Q: The target is dihydrofolate reductase, the enzyme that reduces dihydrofolate to tetrahydrofolate, which cells need to make DNA building blocks.
Target sequence: MENQERNISLIIAVAENNVIGKDNTLIWRLSEDLKNFKRLTSGHSIIMGRKTYDSIGKPLPKRHNIIVSRNKDLKIEGCHVVHSLEDAYSLAMELDGKEEIFVIGGANIYTQALADANRIHLTAVHADPEGDAFFDLNLLEGWETVDSRFYAKDEKNEYDFVISLLLREER
The binder is a small 67-residue protein.
Starting binder: MRWLRDFLRRFRRLNVRSRIFAIYRLARAIRAESGGGDHPDSYTLEELLSRSARSPFSSLFRDLFRR

Folding the sequences together gives this model.
Amino acid sequence: MENQERNISLIIAVAENNVIGKDNTLIWRLSEDLKNFKRLTSGHSIIMGRKTYDSIGKPLPKRHNIIVSRNKDLKIEGCHVVHSLEDAYSLAMELDGKEEIFVIGGANIYTQALADANRIHLTAVHADPEGDAFFDLNLLEGWETVDSRFYAKDEKNEYDFVISLLLREER
Amino acid sequence: MRWLRDFLRRFRRLNVRSRIFAIYRLARAIRAESGGGDHPDSYTLEELLSRSARSPFSSLFRDLFRR
Repeated sequence: MENQERNISLIIAVAENNVIGKDNTLIWRLSEDLKNFKRLTSGHSIIMGRKTYDSIGKPLPKRHNIIVSRNKDLKIEGCHVVHSLEDAYSLAMELDGKEEIFVIGGANIYTQALADANRIHLTAVHADPEGDAFFDLNLLEGWETVDSRFYAKDEKNEYDFVISLLLREER
Repeated sequence: MRWLRDFLRRFRRLNVRSRIFAIYRLARAIRAESGGGDHPDSYTLEELLSRSARSPFSSLFRDLFRR
């Protein structure tokens, strides 16, 4: 924390085949993962690409919604629109809840933000769904798992999954 | 604890995918051995390790790191 001015977290759910999304439809329903997402991000800034925002369809309440888009004319009520990840981080550092900033997708944004992040809240879903958006877990070499929790599938959670907190190893 | 230290040493050497798989296998094994009783909805890694120390299948513990 004190060795870096910014605490940037990815929060991401990834299947065994690296799939994170498909079209504008839900890939899975995991009630406990949604609760975890809301608990962690409430009161903080969430940074996302335009496609991810379109999939959500509205600003998430109790959070600073920051949309990264190259469209300089884009305005979205209830959101901040910026034109680079660095602009997103700079804005988030001026807002309440700056002690942790969350990157919430999509695939291109996760890949770009990984170099800047020092924390990952990873939900590993025990499934092999069809999908068109991916995040390669091999990119996480050099990250240490400091906390994990297993969740069994049930009527509100379609698959078994593991939620882990990963920290970047010191170099 | 020697076995816990050995587990953590091996666990840290795994890539992220293999660490997740080890946790999954451990959780599944513990749930399968729980006879008809209380089944927690979730387990931390610490809880899984504590319960596995009482497992009659010590060879399963070794195999967790082979996939």
Where on the target does it sit?

A: Mostly on strands. Target residues L122, A124, L137, L140, V162 and L166 offer greasy surface, E16 and D160 bring negative charge, and the stretch from W143 to K153 offers backbone and side chains to pair with. The binder's second helix supplies most of the contacts; its short strand and the start of its third helix supply the rest. All the binding effects described here come from a structure prediction model, and none has been measured at the bench.

Q: Take Y24S and Y43V together. Y24, on the second helix, hydrogen-bonds to target H126 and packs against H126, F150 and D160. Y43, on the strand, pairs backbone to backbone with target F150. What happens?

A: Computed binding goes down sharply, so the starting design remains the best design so far. V43 keeps the backbone pairing and also packs on F150, but S24 reaches only F150. Serine is probably too small to cover what tyrosine covered, though the pair doesn't show which replacement costs more. R19 also loses its hydrogen bonds to the target.

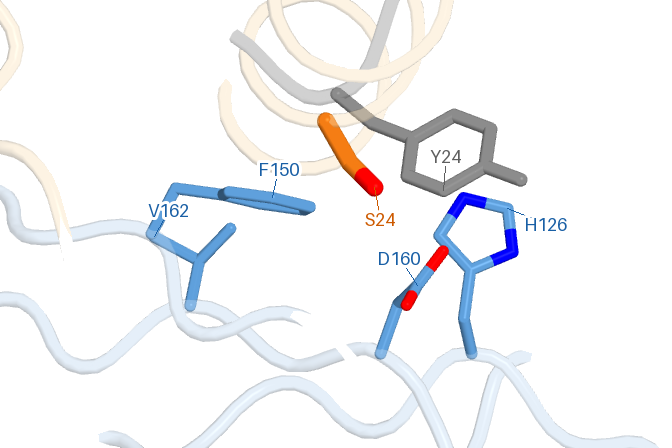
Close-up of Y24S, with the old side chain in gray, the new one in orange and target residues H126, F150, D160 and V162 in blue. Dashes in these pictures mark polar contacts in a single prediction; a bond that most other predictions lack is treated as absent in the text.

Q: Now V16R with Y24P, again on the starting design. V16 sits on the second helix against target L140 and L166, and Y24 has the contacts just described.

A: Predicted affinity is far lower, and the starting design stays in place. The model can't place this binder reliably, so there are no new contacts to interpret. A likely factor is arginine's charge, which suits a leucine-lined spot poorly, but proline in mid-helix could be just as much to blame.

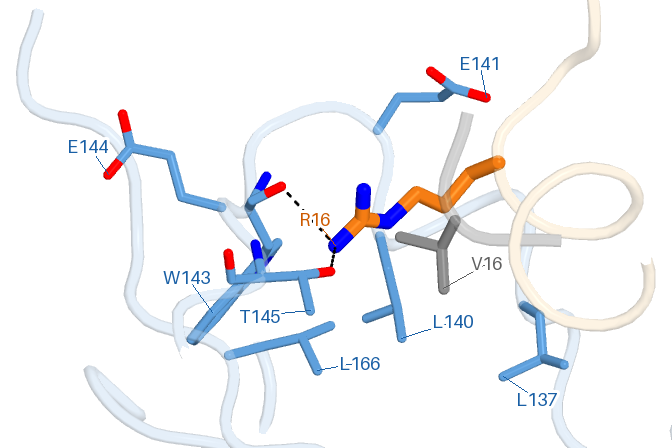
Close-up of V16R, with target residues L137, L140, E141, W143, E144, T145 and L166.

Q: What about Y43M and S52A? Y43 pairs with the backbone of F150, while S52, on the third helix, has no steady contact with the target.

A: Computed binding goes up, and this becomes the best design so far. M43 keeps the same backbone pairing, A52 still touches nothing steadily, and I20 even loses its packing on target V162. The contacts don't explain the gain, and it can't be assigned to either replacement.

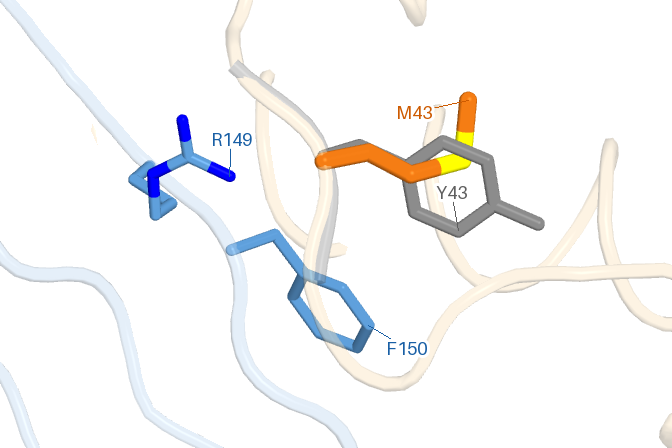
Close-up of Y43M beside target residues R149 and F150.

Q: Building on that design, consider R31L and M43K. R31, on the second helix, only grazes target F150 and A152; M43 holds the backbone pairing with F150.

A: Predicted affinity drops steeply, so the M43 design is kept. Neither new residue has a steady contact, and the whole binder shifts: V16 now leans on target E141 instead of L166, and R17 loses its hydrogen bond to N18. With so much moving at once, the loss can't be pinned on one side chain.

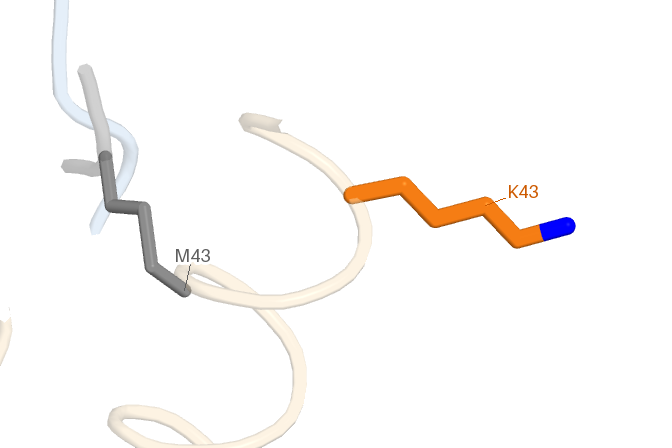
Close-up of M43K, with the old binder laid onto the new pose and no target residue close enough to be drawn.

Q: Next, R19I and L45P. R19's side chain hydrogen-bonds to target T145 and to the backbone of W143. L45, at the start of the third helix, pairs backbone to backbone with S148.

A: Computed binding falls a long way, and the M43 design still leads. I19 packs on T145 but has no polar group to replace arginine's hydrogen bonds, which probably hurts. P45 touches S148 without the backbone bond. R31 does gain a salt bridge with target D160, evidently not enough to compensate.

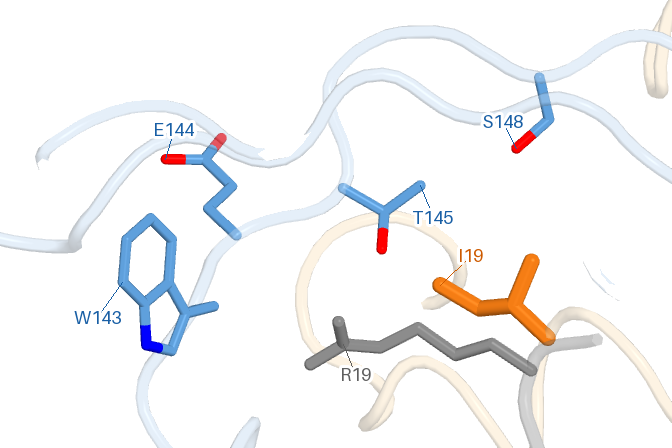
Close-up of R19I, with target residues W143, E144, T145 and S148.

Q: And N15E with Y24T? N15 lies in the loop before the second helix and has no steady contact; Y24 packs on target H126, F150 and D160.

A: Predicted affinity is much lower, and the best design so far is unchanged. T24 keeps only H126, while E15 just brushes N138. As with serine, the likely problem at position 24 is a side chain too small to span the site, although N15E may contribute.

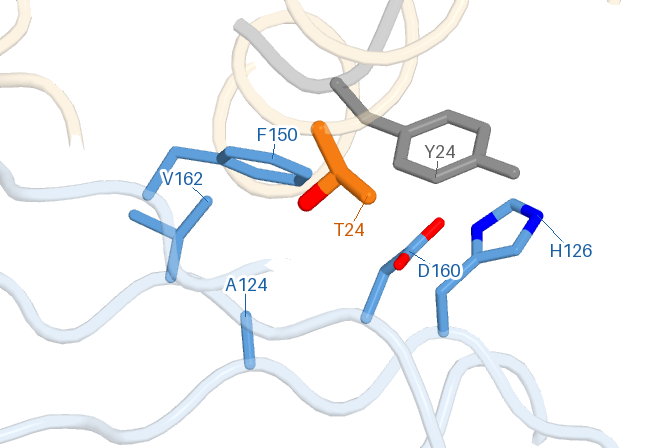
Close-up of Y24T, with target residues A124, H126, F150, D160 and V162.

Q: How about S42P and E47Q? S42, on the strand, hydrogen-bonds to target R149 and packs on R149 and Y151. E47, on the third helix, has only a marginal contact with R149.

A: Computed binding goes down, a plain loss rather than a collapse, and the M43 design is retained. P42 still packs on both residues, but proline has no hydroxyl with which to hydrogen-bond to R149, a plausible cost. The neighboring D41 also loses its backbone pairing with A152, and Q47 makes no steady contact.

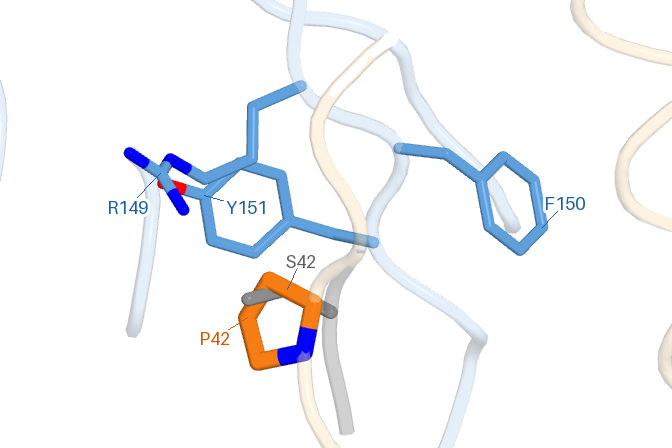
Close-up of S42P, with target residues R149, F150 and Y151.

Q: Try M43F and L45K, two positions that both pair through their backbones, with target F150 and S148 respectively.

A: Predicted affinity falls heavily, so neither replacement is carried forward. The model gives no trustworthy placement for this binder. That leaves the cause open, including whether phenylalanine or lysine does the damage.

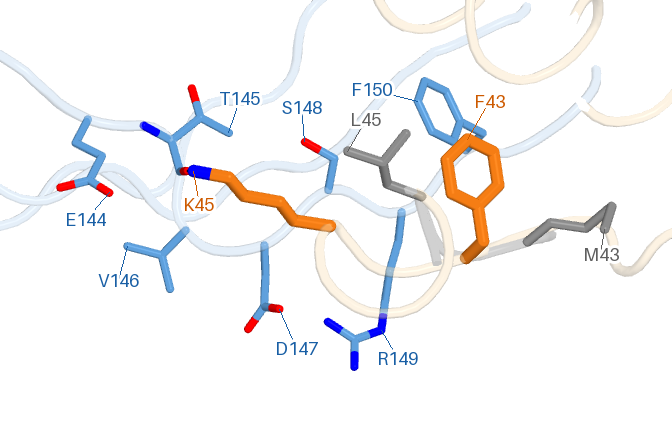
Close-up of M43F and L45K, with target residues E144, T145, V146, D147, S148, R149 and F150.

Q: Then A27V and L45N. A27, on the second helix, packs on target F150, and L45 has its backbone bond to S148.

A: Computed binding is sharply down, and the M43 design holds its place. Again the predicted placement is too uncertain to read contacts from. Valine is bulkier than alanine and asparagine more polar than leucine, but nothing here separates their effects.

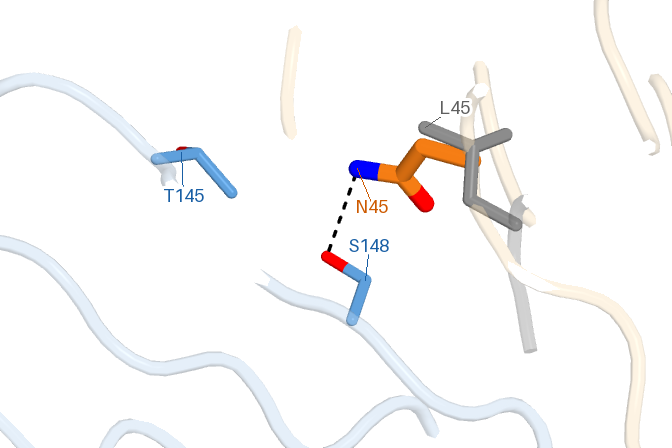
Close-up of L45N, with target residues T145 and S148.

Q: What do two phenylalanines do, N15F and T44F? N15 has no steady contact, and T44, on the strand, lightly touches target S148 and R149.

A: Predicted affinity is far lower, leaving the best design so far as it was. The model doesn't settle on a dependable pose. Two large aromatic rings may be hard to fit where small polar side chains sat, but the contacts can't confirm it.

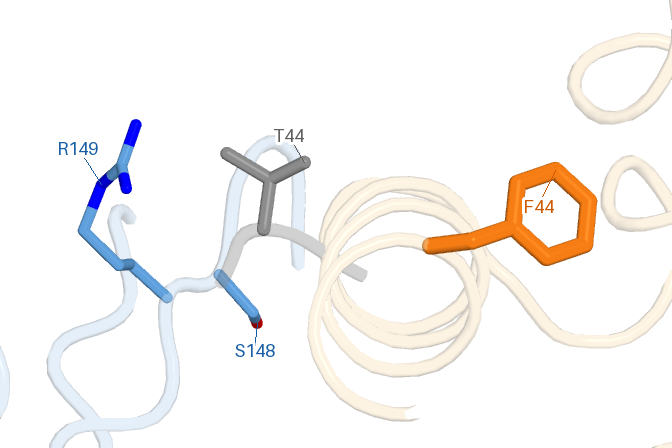
Close-up of T44F, with the variant laid onto the earlier design's pose beside target residues S148 and R149.

Q: Consider R17I and R31S. R17's side chain hydrogen-bonds to target N18 and to the backbone of E16, and packs on L137. R31 only skims F150 and A152.

A: Computed binding plunges, and the M43 design remains the reference. I17 still packs on L137, but isoleucine can't make either hydrogen bond, which likely matters. R19 loses its hydrogen bonds to W143 and T145 as well, and S31 has no steady contact.

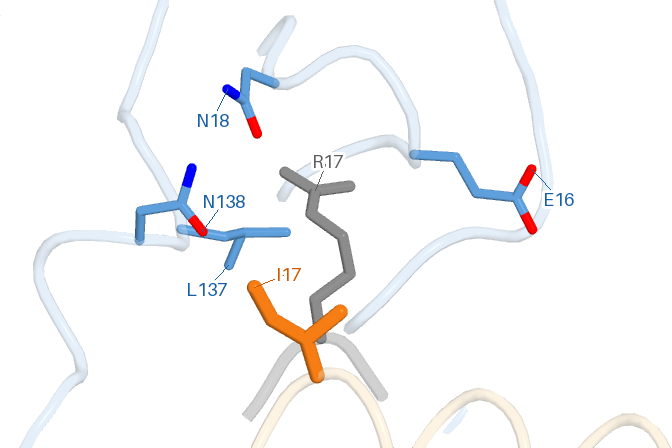
Close-up of R17I, with target residues E16, N18, L137 and N138.

Q: Now Y24R and D41K. Y24 packs on target H126, F150 and D160. D41, in the loop before the strand, pairs backbone to backbone with A152 but places its negative charge near target D154.

A: Predicted affinity is higher, and this becomes the best design so far. R24 keeps all three packing contacts, adds a hydrogen bond to H126 and forms a salt bridge with D160. K41 gives up the backbone pairing for light touches on F150, Y151 and A152. Positive charge facing the target's acidic residues is the likely theme, with credit shared between the two.

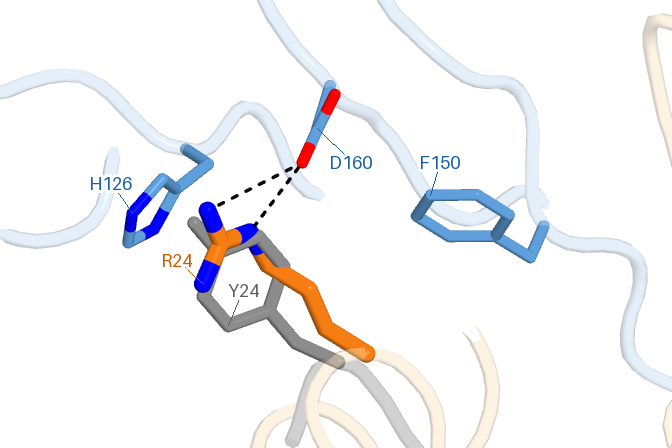
Close-up of Y24R, with target residues H126, F150 and D160.

Q: On that design, what of I23G and E47D? I23, on the second helix, packs on target V162, and E47 has its marginal contact with R149.

A: Computed binding goes down severely, so the R24 and K41 design stays. G23 just brushes F150, and D47 has no steady contact. Glycine has no side chain to fill the greasy spot by V162 and tends to loosen helices, a probable cause. R19 also loses its contacts with W143 and T145.

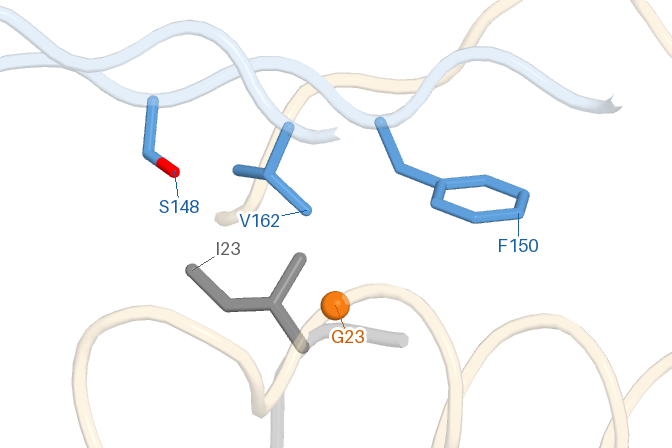
Close-up of I23G, with target residues S148, F150 and V162.

Q: And V16T with T44D? In this design V16 lightly touches target L122, L140 and L166, and T44 grazes S148 and R149.

A: Predicted affinity is lower, and nothing is carried forward. D44 does gain a salt bridge with R149, and T16 packs on L140. Threonine's polarity may suit a leucine-rich surface less well than valine, but the contacts alone don't explain the loss.

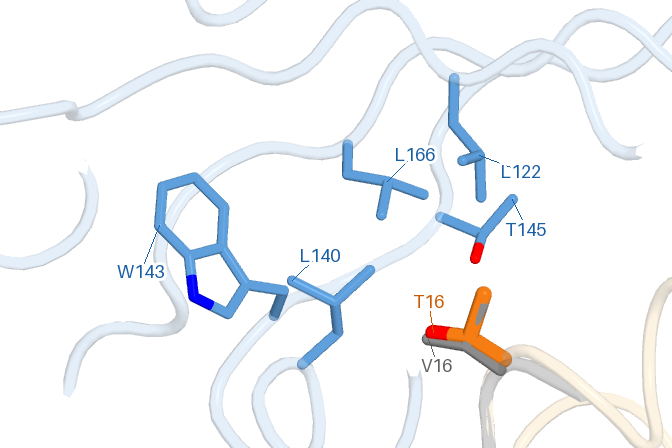
Close-up of V16T, with target residues L122, L140, W143, T145 and L166.

Q: Next come R28D and K41P. R28, on the second helix, forms a salt bridge with target D160; K41 lightly touches F150, Y151 and A152.

A: Computed binding drops dramatically, so R28 and K41 both remain. P41 gains a backbone bond with A152, yet D28 now sets a negative charge near D160, which should repel it. R24 gives up D160 for E16, while R31 picks up a salt bridge with D160.

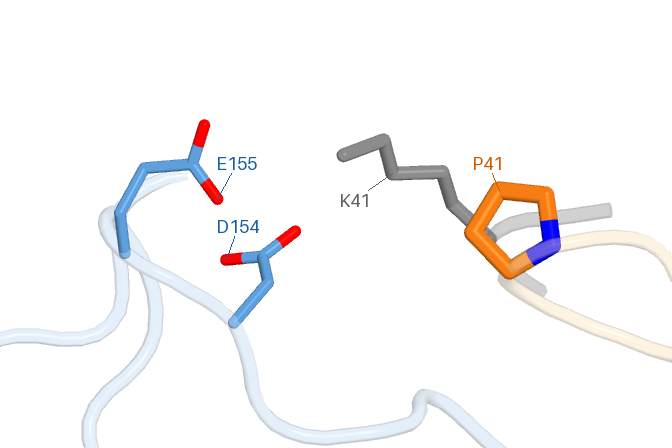
Close-up of K41P, with target residues D154 and E155.

Q: What about V16I and R19S? V16 touches the three leucines lightly, and R19 hydrogen-bonds to target T145 and the backbone of W143 while packing on T145.

A: Predicted affinity goes down, and the R24 and K41 design still leads. I16 packs on L122 and L166, but S19 only grazes T145. Serine is probably too short to replace arginine's reach, though the larger side chain at 16 can't be cleared.

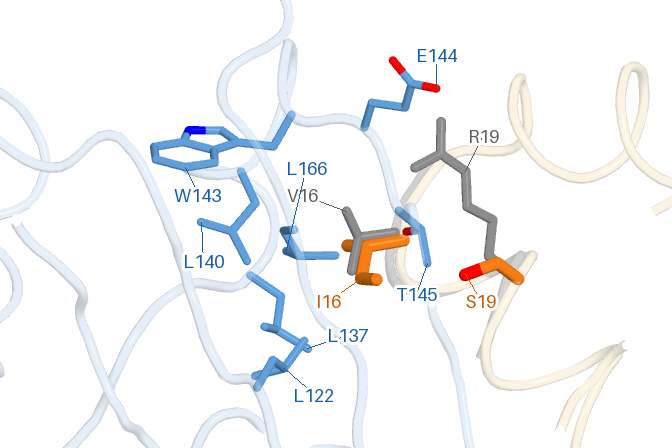
Close-up of V16I and R19S, with target residues L122, L137, L140, W143, E144, T145 and L166.

Q: Consider L8R and A22V. L8 is on the first helix and A22 on the second, and neither has a steady contact with the target.

A: Computed binding goes up, and this design takes the lead. R8 and V22 don't touch the target steadily either, and R19 loses its packing on T145. The contacts offer no explanation, so any benefit may be indirect.

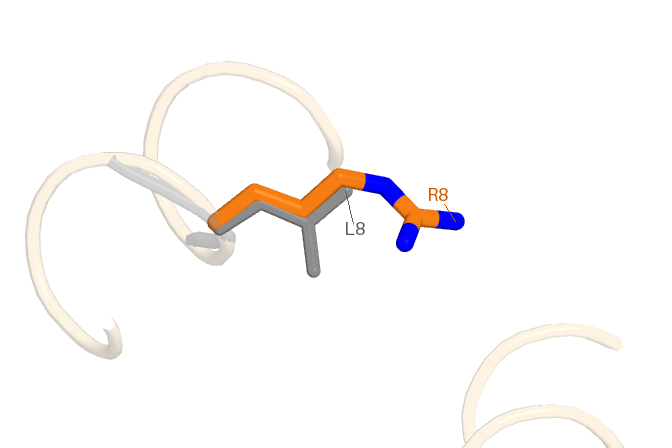
Close-up of L8R, where no target residue is close enough to be drawn.

Q: Which design finishes as the overall best?

A: That last one, carrying L8R, A22V, Y24R, D41K, Y43M and S52A. Its predicted affinity is far higher than the starting design's, and its modelled interface is confident.
Final binder: MRWLRDFRRRFRRLNVRSRIFVIRRLARAIRAESGGGDHPKSMTLEELLSRAARSPFSSLFRDLFRR

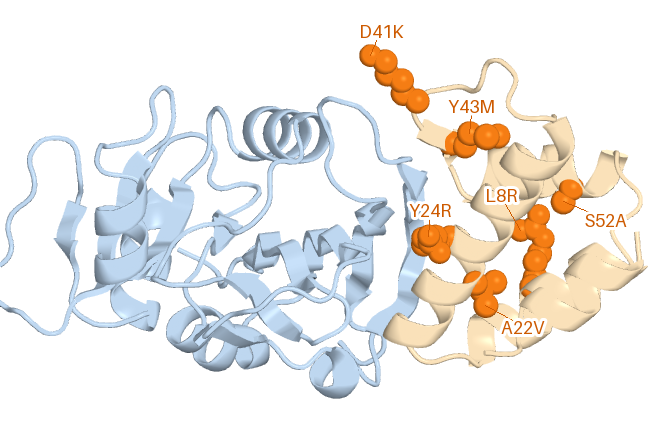
The whole final complex, with the target in pale blue, the binder in pale orange and the side chains that differ from the start as orange spheres.

Q: So what does this target want from a binder?

A: The predictions favor a helix with a greasy side and well-placed arginines. V16, I20, I23 and A27 meet the target's L140, L166, A124, V162 and F150. Valine at 16 outlasts arginine, threonine and isoleucine, and glycine at 23 is best avoided. I20 is never replaced, so its importance is only inferred from its contacts.

The predictions also favor arginine at 17 and 19, where it hydrogen-bonds around E16, N18, W143 and T145, and at 24 and 28, where it meets D160. At 24, small side chains and proline fare badly; at 28, a negative charge does.

On the strand and just after it, S42 suits R149, M43 pairs with the backbone of F150, and L45 pairs with that of S148. Valine, lysine and phenylalanine at 43 all accompany large losses, as do proline, lysine and asparagine at 45. Since every design here changes two residues at once, these remain leanings for single positions, not proofs.